A lone phenylalanine, set in a loop on an acid-rich surface, marks this site on the pyridoxamine 5'-phosphate oxidase N-terminal domain-containing protein of a Dehalococcoidia bacterium. The binder is an antibody Fv. None of its variants has been made or assayed, and all structures and binding effects are predictions.

Target sequence: MITASLAKFLTDFHKGVLSTRRKNGGSQLSIVTVGLVDDEICFSITERRSKFYNLMRDPICSLLVSQDDWWGYIVVEGEASLQGSFNTDPETLRNLHRTVYRETAGKDHPDWGEFDQAMIDDQRVVVSIEPETVYGTALN

Starting Fv: VH: EVQLQQSGAELVKAGASVKLSCPASGLRSSLDYSHWVKQRPEQGLEWIGRIFPLFGDTKFDPKFQGKATITADTSSNTAYLQLSSLTSEDTAVYYCARSRQMSRDYWGQGTTLTVSS VL: DIQMTQSSSSFSVSLGDRVTITCKATEDYPYLRAWYQQKPGSAPRLLISGASRLRTGVPSRFSGSGSGKDYTLSITSLQTEDVATYYCQQAALDQITFGGGTKLEIK

Here is the predicted structure of the unmutated complex.
């Protein structure tokens, strides 16, 4: 369960840096746009990116979300869950992508039909992180 | 820590219905799949179906279409399995399980259902 | 239509043996494989997920391998507490499919 201060931070700030573990043990960093769904931090990635394969092999990851000026930030460490066409039926996946979009953008998409087709065409995957460890300068 | 404490054993007459419950503690996300699994005496594991609590959508093994109904109450963090038109073939242990796809898989202790004539 | 076939329903084994249990799926969903151990009167216990990732608290003598449609659970130096029934599992398309189970029995 996340704290009220973490939930408020994630309502305001959505740009994050995701760290995943490469096969050789090194870190891979990438930018993600995050939203809060229930008590989980969610974002979408494509199936063809290295972060997808890193998380499929080792779901332990770290996520930094920052204020726009980079002076305040939070870091979440936890275990990722992945839902895509390979393991999630189309109706559930469609609804989940729409939910994540609403939480990342703060609004409905102007054309859900176009959005749904783009998620399919791009082979988008929903990543959900349940926070296990949280720290950072913006929690006080 | 995480516990799935299933409802107690049931003895039910053939033709009736039963509803089994699986409250969870230590897990609070509606993004966890809740699964139900049947195991008849001296037999293997049979997946019945699952629910995704955030949306309430379900999926079932074709064998259990029309036999089983799965629901969830996110406020109480509880999943339910309802079995209808009970026969002796429904006598089994029923397990619930929570899964986050590849990483976390928690099982309840099982509920024994006995269907009498 | 997803099916999981385990090669044997039972093995007669001796303490200290290396035991290998093989499972074959009809579909290739490589990242969603699991192995479970079940003792009489108890719920199944997850041993290995993600084809080869050993779960916390599981002895290192257990290992998983394989990809595509073929998967193997190996136990090196079998112990008395390892006598149980083992199930392979595939979780794909929001479904779980179990193998028929392989029971280990002491000679």

Numbering runs sequentially along each chain rather than by an antibody scheme. Binder residues are marked VH or VL, and unmarked residues belong to the target. Initially, VH R100, VH R104 and VL R53 form salt bridges with E40, E130 and E79, respectively, while VH F52 and VH F55 lie against the helix bearing T92, N95 and L96. Each round mutates the template, the best design so far.

Round 1 combines VH L54V, VH R100H and VL R53Y, and scores far below the starting Fv. The variant cannot be placed reliably on the target. Both arginines had paired with glutamates, whereas VH L54 only grazed V37 and L96, so lost charge pairing is a plausible cause.

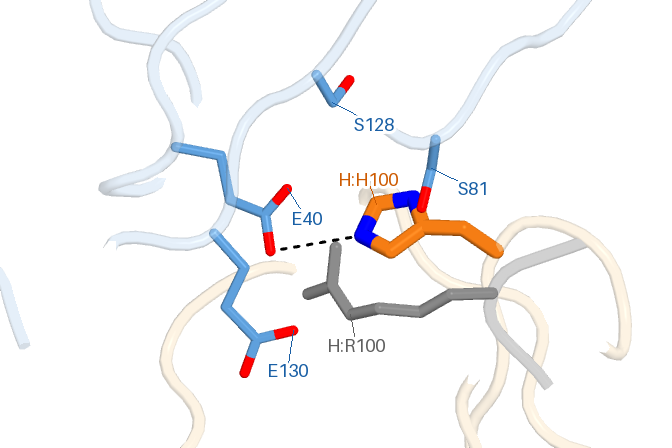
VH R100H with target E40, S81, S128 and E130; close-ups show the old side chain in gray, the new in orange and target residues in blue. Only one of the repeated predictions is pictured each time, with dashes for its possible hydrogen bonds; the text goes by what most predictions agree on, which may be fewer bonds.

Round 2 introduces VL Y31F and VL L93K, and the predicted effect is positive. VL F31 rests on M56 as the tyrosine did, suggesting that the hydroxyl is dispensable. VL K93 skims the S85–T88 loop like the leucine but also reaches D89, where a positive charge may help. Neither mutation can be credited alone, and both enter the template.

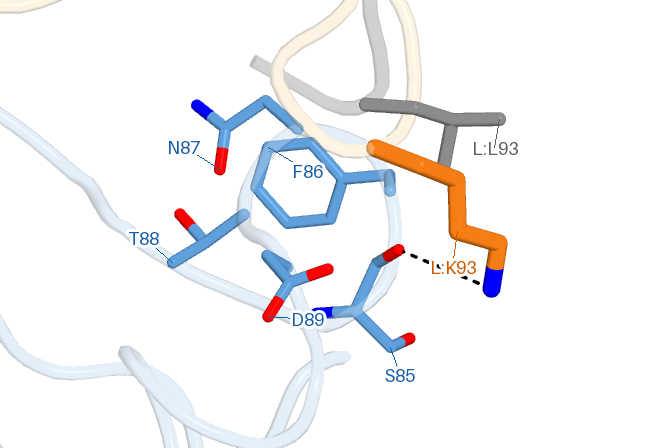
VL L93K beside target S85, F86, N87, T88 and D89.

With VH L54I, VL L32F and VL A51S in round 3, predicted affinity is lower. VH I54 just brushes V37, VL F32 lies against F86 as the leucine did, and VL position 51 has no persistent contact in either form. These similar contacts do not explain the decline.

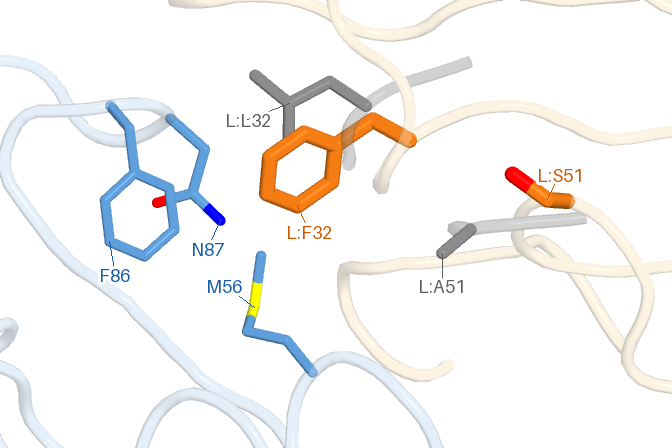
VL L32F and VL A51S with target M56, F86 and N87.

Round 4 pairs VH Y33V with VL F31G, and the modelled interface deteriorates sharply. The valine gives up the tyrosine's light contact with T88 and T92, and the glycine retains only a trace of the packing on M56. Removing both rings probably leaves these two patches poorly covered.

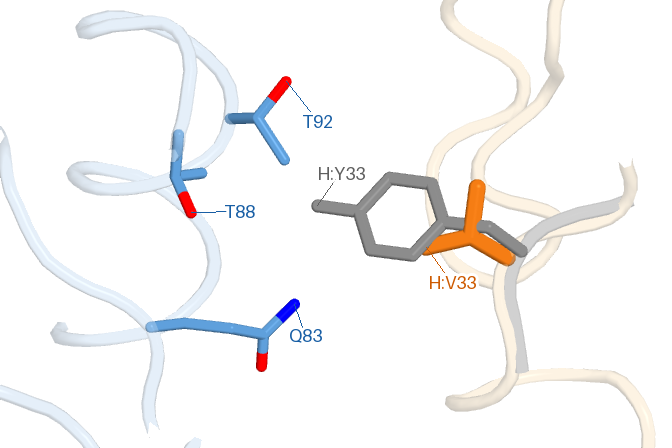
VH Y33V with target Q83, T88 and T92.

In round 5, VH L31G, VH K59N and VL D94N together score below the template. The Fv adopts a different pose, in which a backbone hydrogen bond from VH G31 to D38 replaces the leucine's packing on V37 and E40. Both asparagines hydrogen-bond to E91, whereas their predecessors lay by D89. The new polar contacts apparently do not compensate for the original fit.

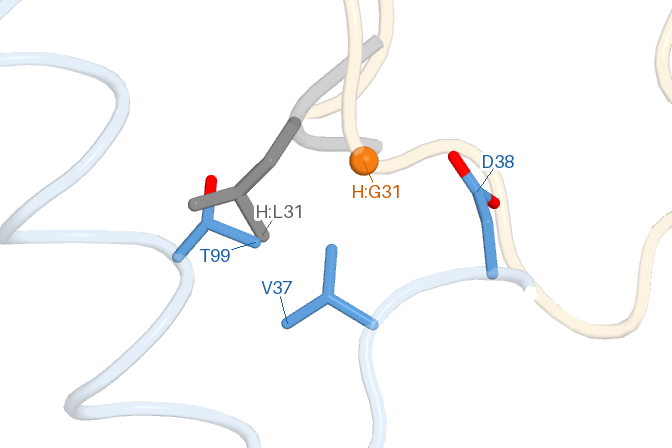
VH L31G with target V37, D38 and T99, the old binder superimposed on the new pose.

The predicted effect of VH D57E with VL L32G, in round 6, is negative. The longer acid exchanges a hydrogen bond to T92 for one to N95 and presses against the like-charged E91. The glycine loses the packing on F86, and the bridge from VL R55 to E79 also disappears. Repulsion, lost nonpolar contact or both could be responsible.

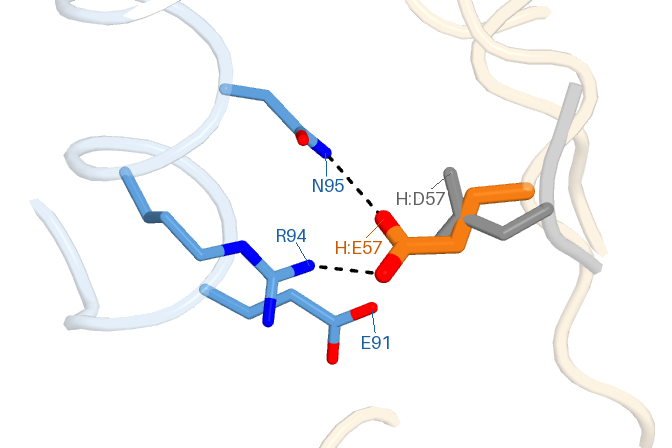
VH D57E with target E91, R94 and N95, the old binder superimposed on the new pose.

Round 7 tests VL R55H alone, and predicted affinity is essentially unchanged. The salt bridge to E79 is lost, while VH Y33 settles against T92 and VH R100 gains a backbone hydrogen bond to N87. This particular bridge seems dispensable, although the template keeps its arginine.

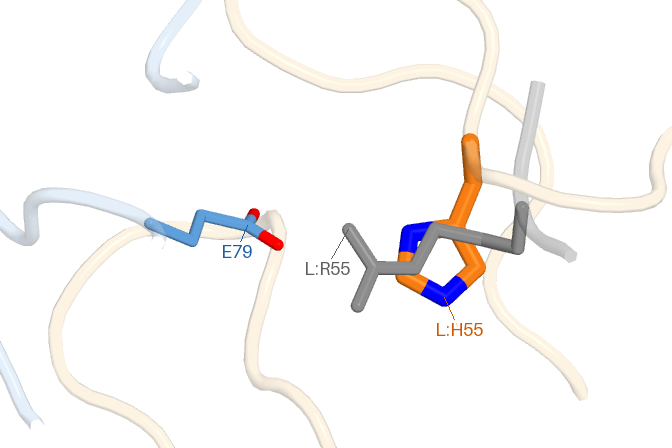
VL R55H with target E79.

Round 8 makes VH R50Q and VH F52V, giving much lower predicted affinity. In CDR-H2, the arginine had lightly touched D89 and T92, and the phenylalanine had packed against T92. The glutamine holds no contact and the valine scarcely reaches T92. The loss may reflect less coverage of the helix, less positive charge near D89, or both.

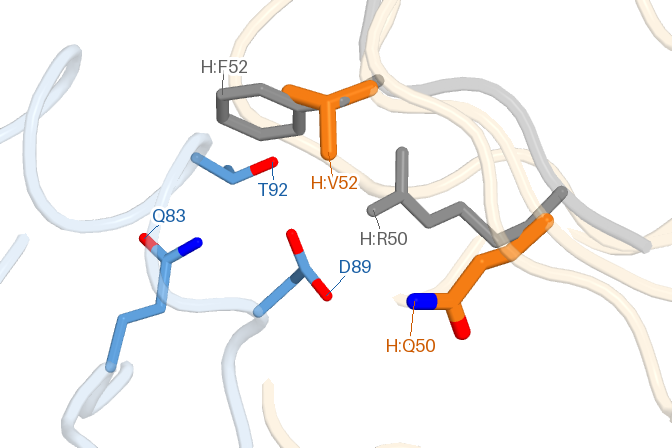
VH F52V and VH R50Q with target Q83, D89 and T92.

With VL D94G in round 9, the modelled interface improves. The aspartate had sat against D89, placing two negative charges together, whereas the glycine forms a backbone-to-backbone hydrogen bond with N87. Elsewhere, VH R28 bridges to D39, VH Y33 packs against T92 and VH M102 meets M56. Relief of repulsion is a likely contributor; the asparagine of round 5 also removed this charge, but alongside other mutations and a changed pose. The glycine joins the template.

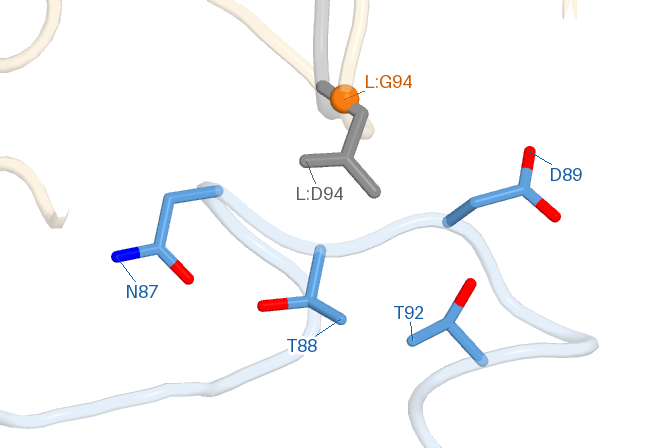
VL D94G with target N87, T88, D89 and T92.

Round 10 isolates VL R53Y, which scores below the template. Here the arginine only grazes R57, and the tyrosine packs against P59. However, VH Y33 loses its hydrogen bond and packing with T92, and VL G94 loses its bond to N87. The cost therefore appears to arise elsewhere in the interface.

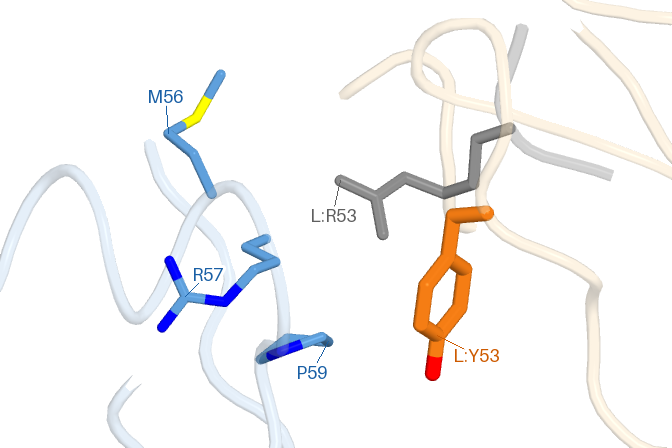
VL R53Y with target M56, R57 and P59.

Round 11 alters CDR-H1 with VH S29A, VH L31M and VH Y33W, and the predicted effect is strongly negative. The alanine drops the serine's hydrogen bond to E40. The methionine keeps V37 but leaves E40 and Q83 for L96 and T99, while the tryptophan keeps T92 but trades T88 and D89 for E91. The pose shifts, and both CDR3 loops lose contacts, suggesting that the new side chains engage the helix at the expense of the strands and loop.

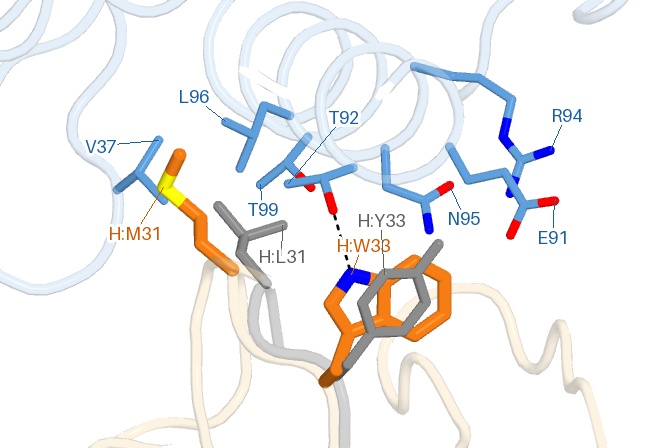
VH L31M and VH Y33W with target V37, E91, T92, L96 and T99, the old binder superimposed on the new pose.

In round 12, VH D32Y, VH L54K and VH Q101P give higher predicted affinity. VH Y32 replaces an unengaged acid, lying against E130 and hydrogen-bonding to it. VH K54 turns a glancing contact with V37 into packing and bridges to D38. VH P101 rests on Q83 with a backbone hydrogen bond to S81, where the glutamine only skimmed L82 and N87. These gains apparently outweigh lost CDR-H1 bonds to D38, D39 and Q83. All three mutations pass into the template, their separate contributions unresolved.

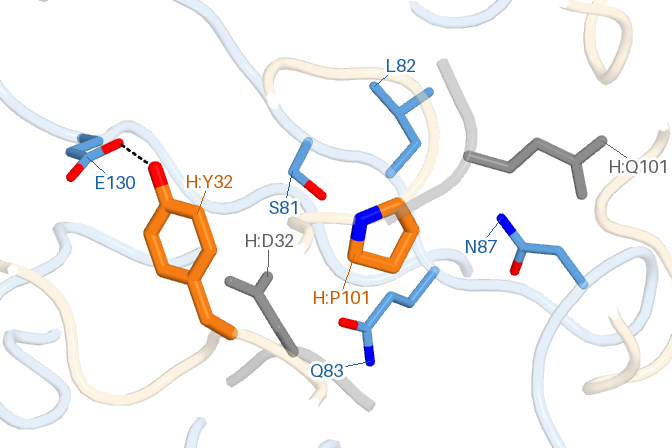
VH Q101P and VH D32Y with target S81, L82, Q83, N87 and E130.

Round 13 applies VH Y33L, VH K54Y and VL L32S, and the modelled interface deteriorates. In a shifted pose, VH L33 meets T92, and VH Y54 leaves V37 and D38 for T99, R102 and E103. VL S32 loses F86, and VH S29 releases E40. As in round 11, new helix contacts seem not to repay those surrendered.

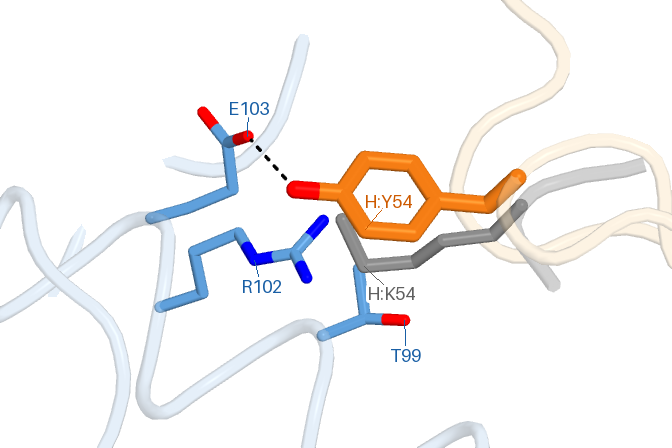
VH K54Y with target T99, R102 and E103, the old binder superimposed on the new pose.

The round 14 variant, carrying VH L31K, VH F55E and VH R100N, scores far below the template. No dependable pose emerges. VH R100 had bridged E40 and E130 and hydrogen-bonded to the backbones of E79 and S128, a network that a short, neutral asparagine is unlikely to sustain. Charged residues also replace the leucine on E40 and the phenylalanine on N95 and L96, so the cause may be shared.

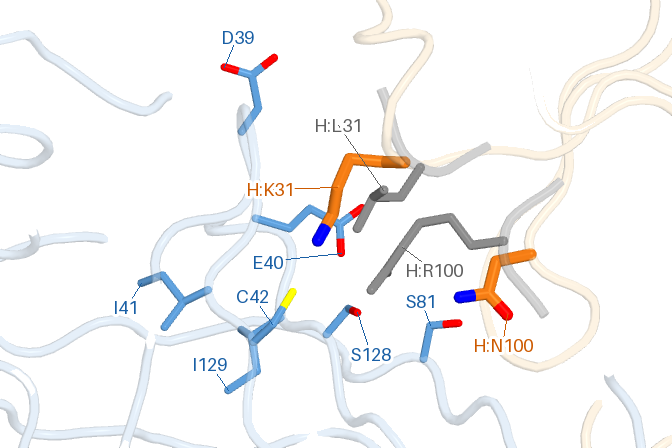
VH R100N and VH L31K with target D39, E40, C42, S81 and S128, the variant superimposed on the earlier design's pose.

Round 15 brings VH Y32F and VL F31G, with a negative predicted effect. Lacking the hydroxyl, VH F32 cannot hydrogen-bond to E130 and only brushes it. VL G31 abandons M56 and R57, and neighbouring VL L32 loses F86. This glycine also featured in round 4, which hints that the VL ring matters, though its removal is not isolated.

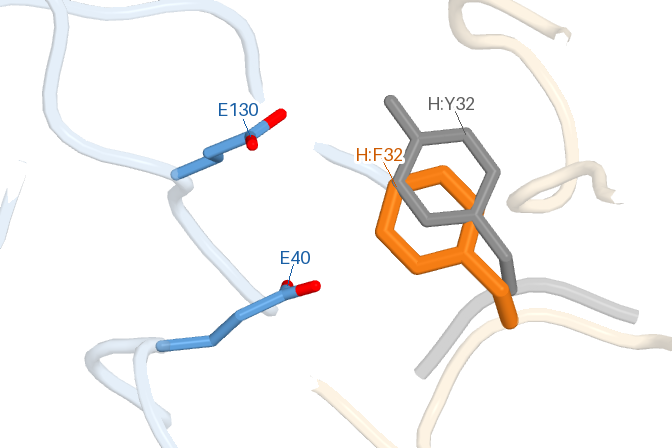
VH Y32F with target E40 and E130.

VH K54L and VL G94T, in round 16, score about level with the template, which is retained. The leucine forfeits the D38 salt bridge and only grazes V37 and L96. The threonine lies against D89 in place of the glycine's backbone bond to N87. Unless the mutations offset each other, neither lost bond is essential, and VL position 94 may mainly need to avoid a negative charge.

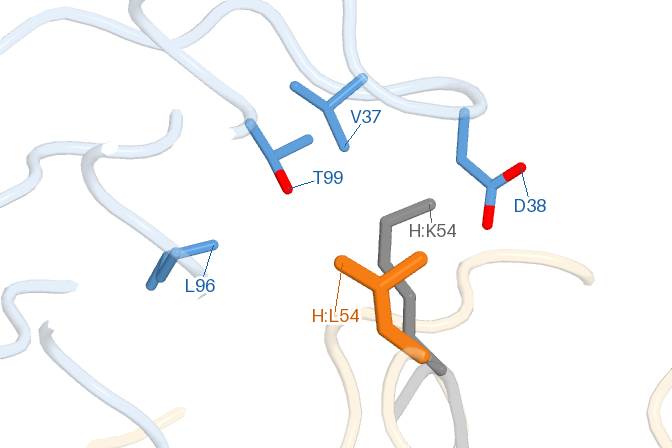
VH K54L with target V37, D38, L96 and T99.

Round 17 substitutes VH D57L, and the predicted effect is neutral. The leucine removes a like charge near D89 and packs against E91 and T92, but sacrifices the hydrogen bond to T92. VH K59 also loses its bridge to D89, and VH R100 some packing. Gains and losses plausibly cancel, and the template stands.

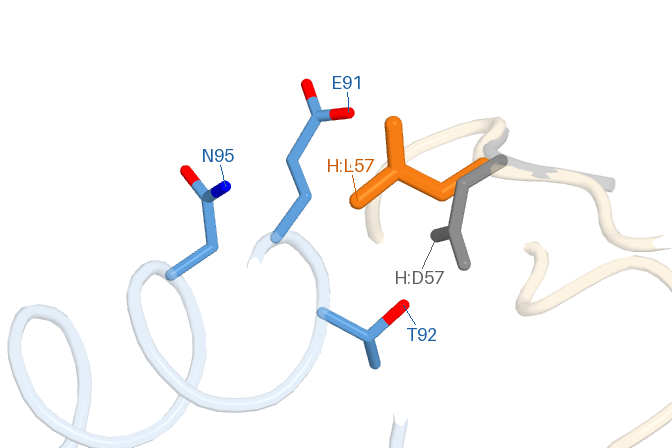
VH D57L with target E91, T92 and N95.

The best design is that of round 12, whose predicted affinity is far higher than that of the starting Fv and whose interface is modelled with confidence. It carries VH D32Y, VH L54K, VH Q101P, VL Y31F, VL L93K and VL D94G.

Final Fv: VH: EVQLQQSGAELVKAGASVKLSCPASGLRSSLYYSHWVKQRPEQGLEWIGRIFPKFGDTKFDPKFQGKATITADTSSNTAYLQLSSLTSEDTAVYYCARSRPMSRDYWGQGTTLTVSS VL: DIQMTQSSSSFSVSLGDRVTITCKATEDYPFLRAWYQQKPGSAPRLLISGASRLRTGVPSRFSGSGSGKDYTLSITSLQTEDVATYYCQQAAKGQITFGGGTKLEIK

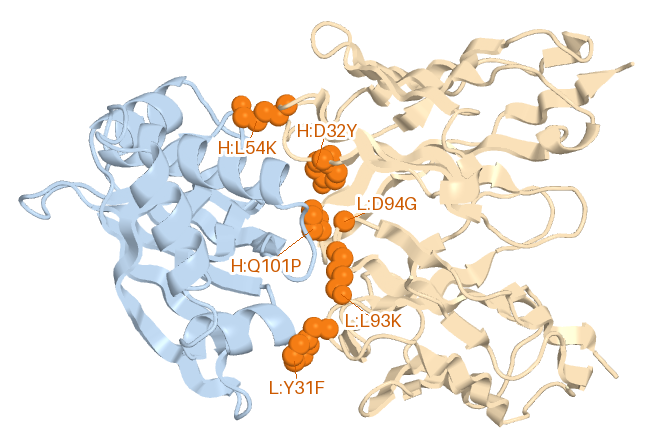
The final complex, with the target pale blue, the binder pale orange and side chains that differ from the start as orange spheres.

Against this target, the predictions favor positive charges and hydrogen-bond donors facing the acidic strands. VH R100 sits between E40 and E130, supported by VH S29 on E40, VH Y32 on E130, VH R104 on E79, E130 and E132, and VL R53 on E79. Around them, they favor aromatic rings at VH F52 and VH F55 on the T92–L96 helix and at VL F31 on M56, leucines at VH position 31 by E40 and VL position 32 on F86, and VH P101 against Q83. Most of these preferences rest on combined mutations. Single mutations support arginine over tyrosine at VL position 53 and glycine over aspartate at VL position 94, while VL position 55 tolerates histidine and VH position 57 leucine. The predictions disfavor an acid pressed against D89 or E91, cutting back the packing side chains or VH Y33, and new helix contacts that pull CDR-H1 away from E40.